The target was a DUF2969 domain-containing protein from Liquorilactobacillus.

Target sequence: MSKKEKNIEVVEEEKSLNGQTILELKIAEKILGQIIPDGQRFQAVFPDKSIFRTVSQKEAVNLLLRNYHLHRLD

Starting antibody Fv, numbered sequentially along each chain: VH: QVQLQESGPGLVKPSETLSLTCAVSGHRLTIFVKWGWIRQPPGRGLEWIGSISNTGNTYTNPSLKSRATISVDTSKNQFSLKLNSVTAADTAVYYCARTRLVGDTFAYWGQGTLVTVSS VL: DIQLTQSPSFLSASVGDRVTIICRASQGRSDDTAWYQQKPGKAPKLLIYAAFYFNSGVPSRFSGSGSGTEFTLTISSLQPEDFATYYCQQDEDDPITFGQGTKVEIK

Every structure and binding outcome here was predicted by computer, not measured.

The first trial, heavy T30S, raised predicted affinity and became the current lead. In CDR-H1, Thr30 had both hydrogen-bonded to and packed against the target's Glu14, whereas serine kept only the hydrogen bond. Nearby, heavy Ile31 shifted from the target's Pro37 to Thr21. The hydroxyl seemed sufficient here, though the contacts did not clearly explain the gain.

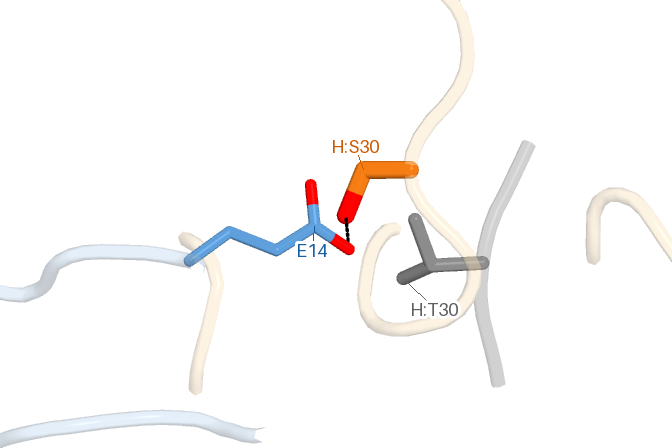
Heavy T30S beside Glu14, with the old side chain in gray, the new one in orange and target residues in blue. Throughout, dashed lines are the polar contacts of just the one model drawn; the text goes by what most predictions agree on, which may be fewer bonds.

Introduced into this lead, heavy G103L was a setback for predicted binding. Gly103 in CDR-H3 had only grazed the target's Gln57 and Lys58, while leucine packed against Lys58 and Val61. Extra contact was not enough, perhaps because the loop needed glycine's flexibility or small size.

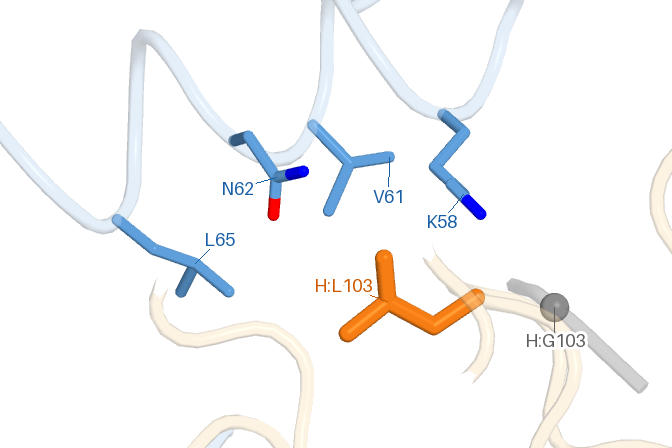
Heavy G103L with the target's Lys58, Val61, Asn62 and Leu65.

The next trial paired heavy D104E with light Y53M, and the prediction placed it far below the current lead. No reliable bound arrangement emerged. Heavy Asp104 had been at the fringe of the target's Lys58, but light Tyr53 in CDR-L2 had rested on Ile8, Val10 and Leu65 and hydrogen-bonded to His69. Losing that ring and hydroxyl was a plausible cause, although neither mutation was tried alone.

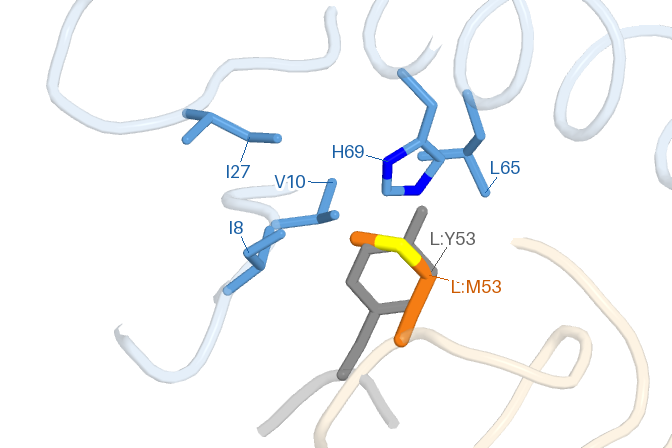
Light Y53M with the target's Ile8, Val10, Ile27, Leu65 and His69.

Predicted affinity after light Y49V/F52D came out far lower, and the complex could not be modelled with confidence. Framework Tyr49 had hydrogen-bonded to the backbone of the target's Val10, which valine's side chain cannot do. Light Phe52 had only brushed the target's Ile8 and His69, but aspartate added negative charge near an already acidic stretch. Either change could have contributed.

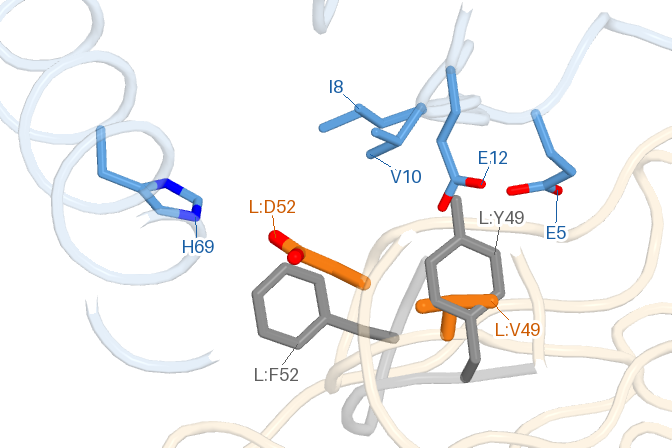
Light Y49V/F52D with the target's Glu5, Ile8, Val10, Glu12 and His69.

On its own, heavy R100F was a major setback for predicted binding and left the antibody without a convincing placement. Arg100 in CDR-H3 had packed against the target's Glu12 and formed a salt bridge with it. Phenylalanine offers bulk but no charge, so the result suggested that Glu12 needed a positive partner here.

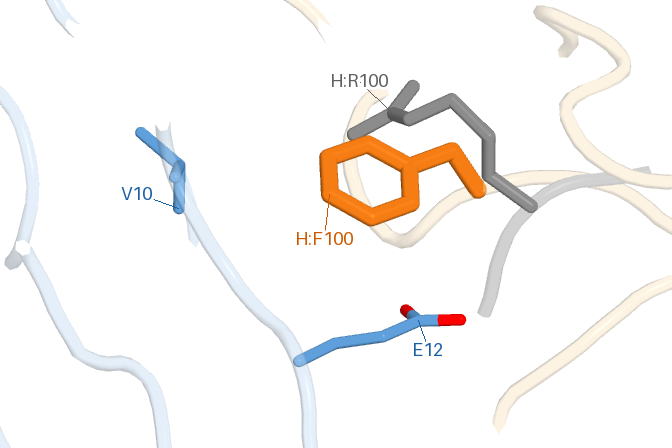
Heavy R100F with the target's Val10 and Glu12.

Heavy I31F ranked below the current lead in the prediction. Isoleucine had packed on the target's Thr21, whereas phenylalanine lay against Pro37, and heavy Arg100 lost its packing on Glu12. Aromatic rings often sit well on proline, but this larger side chain may have disturbed the neighboring loop.

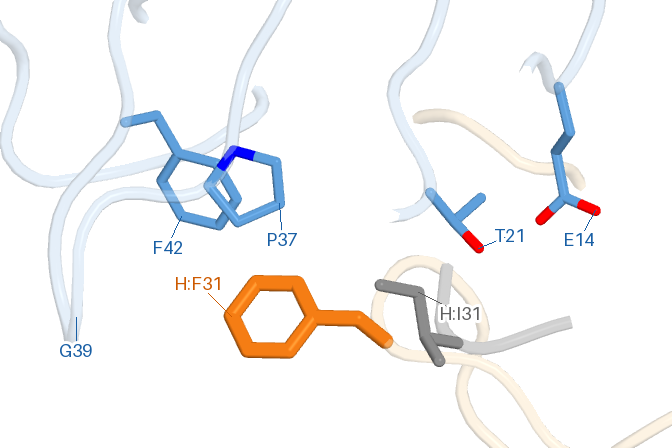
Heavy I31F with the target's Glu14, Thr21, Pro37, Gly39 and Phe42.

With heavy L29F/R100Y and light D32N together, predicted affinity fell sharply, and no dependable complex was found. Heavy Leu29 had made no consistent target contact. The other two mutations removed the charges behind the salt bridges from heavy Arg100 to the target's Glu12 and from light Asp32 to its Lys58. The earlier R100F result made position 100 the likeliest culprit, without clearing the others.

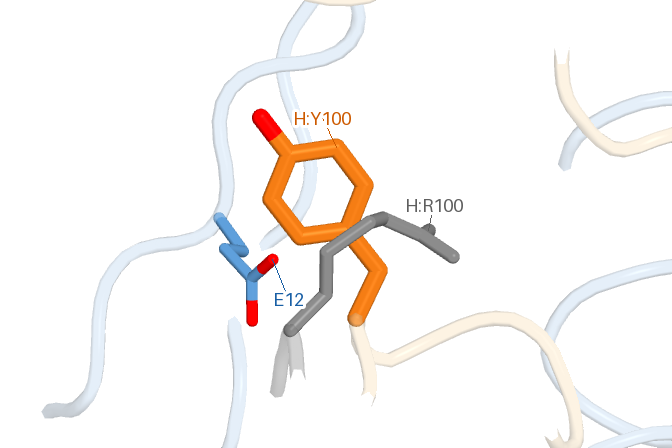
Heavy R100Y beside the target's Glu12.

Heavy F32D proved a severe setback for modelled binding, with no trustworthy docking geometry. Phe32 in CDR-H1 had covered a patch formed by the target's Glu14, Thr21, Ile22, Leu23 and Pro37. Aspartate was probably too small and polar for this largely hydrophobic surface, and its charge could have repelled Glu14.

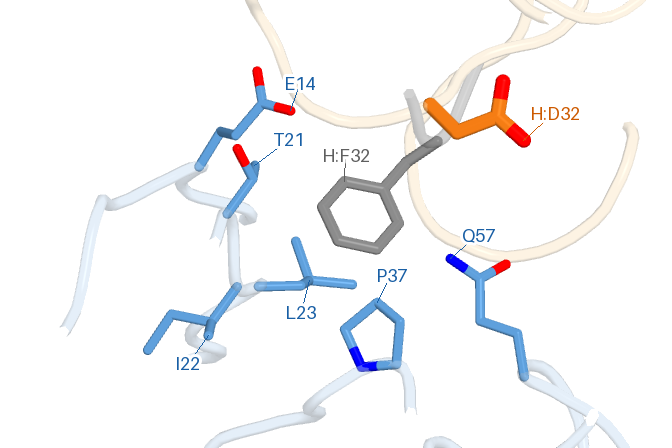
Heavy F32D, laid onto the earlier design's pose, with the target's Glu14, Thr21, Ile22, Leu23, Pro37 and Gln57.

The prediction put heavy F32Y with light Y49W/E92D below the current lead. Heavy Tyr32 kept most of phenylalanine's packing and added a hydrogen bond to the backbone of the target's Thr21. Light Trp49 packed on the target's Val10 and Leu65 but gave up tyrosine's hydrogen bond to the Val10 backbone. Light position 92 stayed marginal to Lys58. The lost bond may have mattered, but the three effects could not be separated.

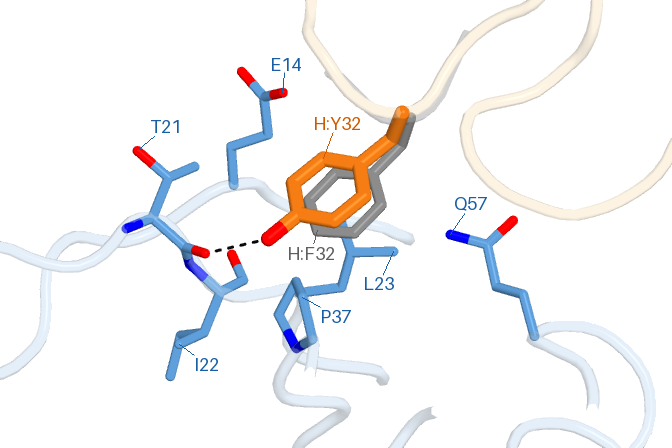
Heavy F32Y with the target's Glu14, Thr21, Ile22, Leu23, Pro37 and Gln57.

Computed affinity following heavy F32M was far lower, and the binding mode became uncertain. Methionine is hydrophobic, yet it could not stand in for phenylalanine on the target patch around Leu23 and Pro37. Since tyrosine had held that patch while aspartate and methionine had not, the site appeared to need a flat aromatic ring.

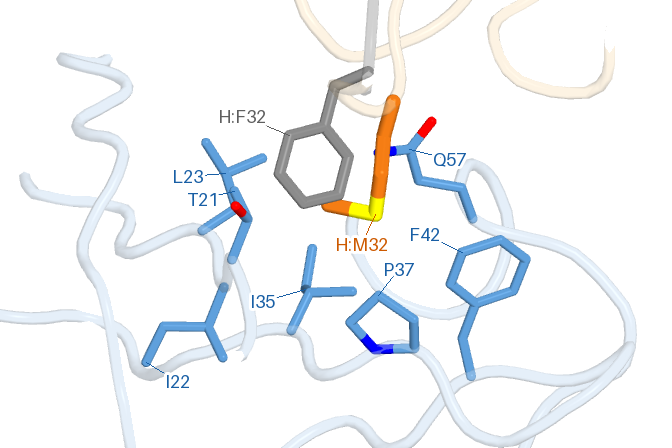
Heavy F32M with the target's Thr21, Ile22, Leu23, Ile35, Pro37, Phe42 and Gln57.

Light F54H improved predicted binding and became the current lead. In CDR-L2, Phe54 had packed on the target's Asn7 and Ile8 and made a backbone-to-backbone hydrogen bond with Ile8. Histidine lost the Ile8 packing, kept the rest and added a hydrogen bond to Asn7. A ring with polar nitrogens probably suited this polar loop better.

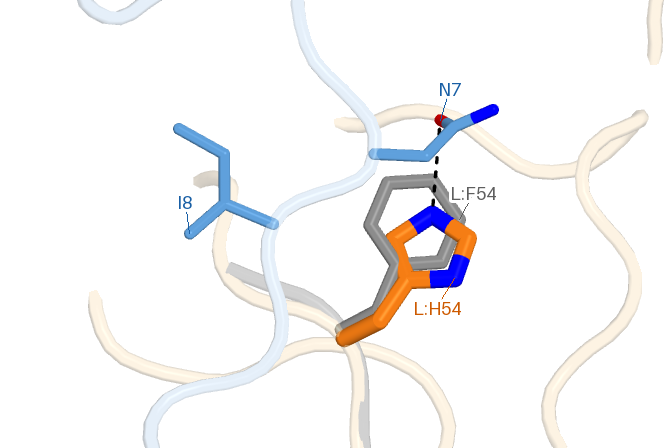
Light F54H with the target's Asn7 and Ile8.

Heavy L101K with light D32F/F52I ranked above the current lead in the prediction, and all three were carried forward. In CDR-H3, Lys101 preserved leucine's backbone hydrogen bonds to the target's Glu12 and Gln57 and its packing on Glu12 and Leu23, while adding a salt bridge to Glu14. Lysine's long hydrocarbon stem and charged tip plausibly served both roles. Light Phe32 in CDR-L1 traded aspartate's salt bridge with the target's Lys58 for wider packing across Lys58, Val61 and Asn62. Light position 52 remained peripheral. No single mutation could be credited.

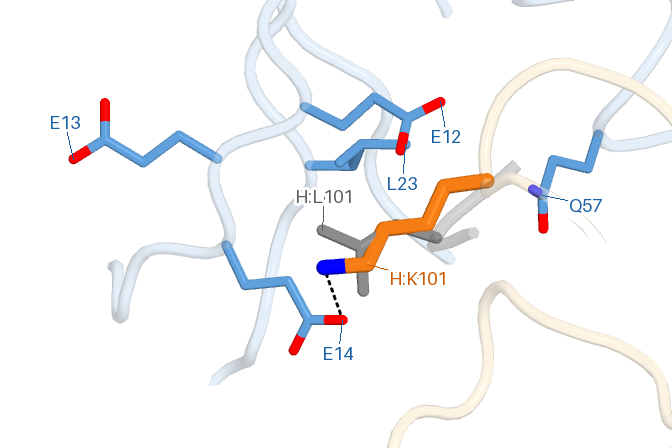
Heavy L101K with the target's Glu12, Glu13, Glu14, Leu23 and Gln57.

Predicted affinity after light Y49M/Y53S/H54N turned out lower. Met49 lost tyrosine's steady hold on the target's Val10. Ser53 hydrogen-bonded to the backbone of the target's Ile8 and Val10 but abandoned tyrosine's packing on those residues, Ile27 and Leu65. Asn54 kept only the backbone-to-backbone bond with Ile8. Removing three rings together apparently cost more than the new polar contacts repaid.

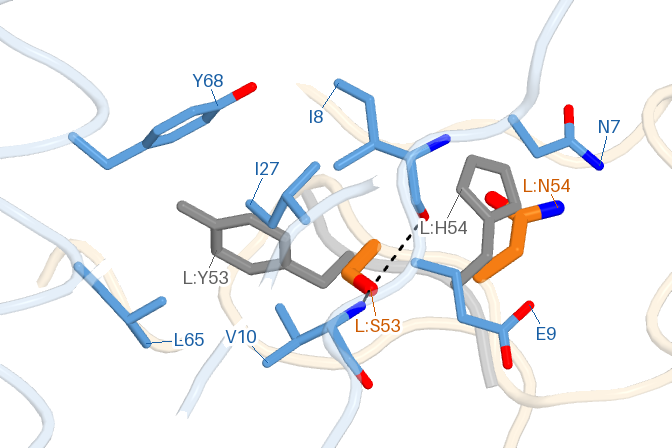
Light Y53S/H54N with the target's Asn7, Ile8, Glu9, Val10, Ile27, Leu65 and Tyr68.

Light D91Y was roughly neutral for predicted binding, so the current lead stayed as it was. This CDR-L3 position hydrogen-bonded to the target's Lys58 through its own backbone, which tyrosine could do as well as aspartate. Light Glu92 gained a similar bond while heavy Asp104 lost a salt bridge to Lys58, changes that may have cancelled.

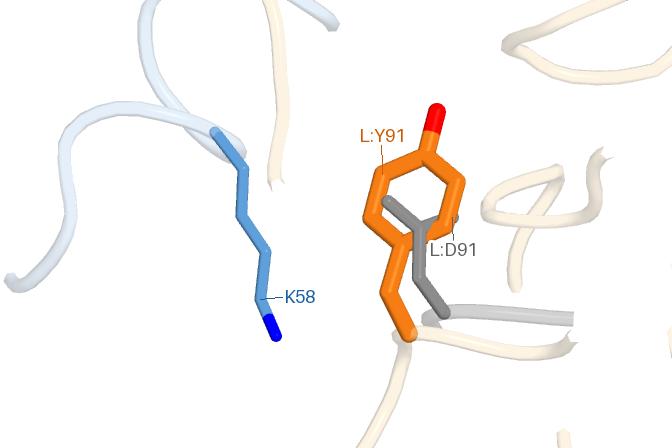
Light D91Y beside the target's Lys58.

Heavy R100K together with light D91Y came out above the current lead in the prediction, and both were kept. Lys100 retained the packing and salt bridge with the target's Glu12, though it lost arginine's hydrogen bond to the Val10 backbone. Light Tyr91 behaved as before, and light Ser56 gained a hydrogen bond to the target's Glu9. Because D91Y alone had been neutral, the gain likely came from lysine or from the pairing. The contacts did not show why lysine would surpass arginine.

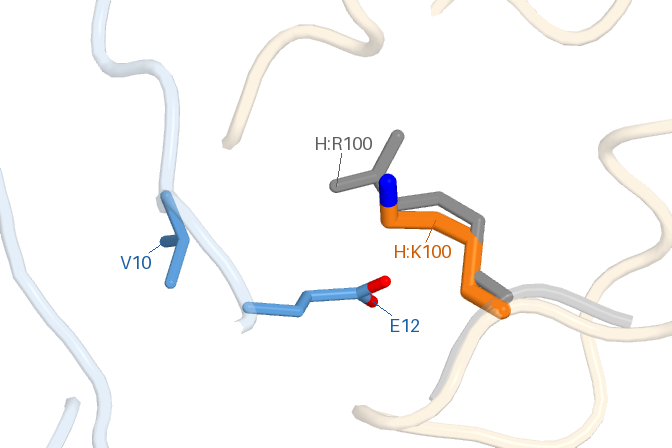
Heavy R100K with the target's Val10 and Glu12.

That design was the best overall, with a confidently modelled interface and far better predicted binding than the start. It carried heavy T30S/R100K/L101K and light D32F/F52I/F54H/D91Y.

Final sequence: VH: QVQLQESGPGLVKPSETLSLTCAVSGHRLSIFVKWGWIRQPPGRGLEWIGSISNTGNTYTNPSLKSRATISVDTSKNQFSLKLNSVTAADTAVYYCARTKKVGDTFAYWGQGTLVTVSS VL: DIQLTQSPSFLSASVGDRVTIICRASQGRSDFTAWYQQKPGKAPKLLIYAAIYHNSGVPSRFSGSGSGTEFTLTISSLQPEDFATYYCQQYEDDPITFGQGTKVEIK

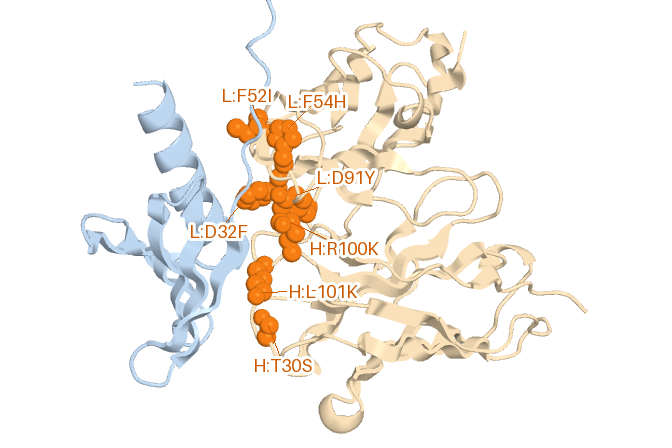
The whole final complex, with the target in pale blue, the binder in pale orange and side chains that differ from the start as orange spheres.

For this target, the predictions favored a positive charge at heavy 100 facing Glu12 and an aromatic ring at heavy 32 on the patch around Leu23 and Pro37. They also favored serine at heavy 30 beside Glu14, and histidine at light 54, where the binder's backbone paired with the target's Ile8. Less certainly, since these positions only changed in combination, they favored lysine at heavy 101 reaching Glu14, phenylalanine at light 32 against Lys58, and tyrosines at light 49 and 53 for the Val10 backbone and the hydrophobic surface beside it. The target's Lys58 did not appear to need a salt bridge.

The changes to avoid, by these predictions, were uncharged aromatics at heavy 100, loss of the ring at heavy 32, added bulk at heavy 31 or 103, and stripping the rings from light 49, 53 and 54 together.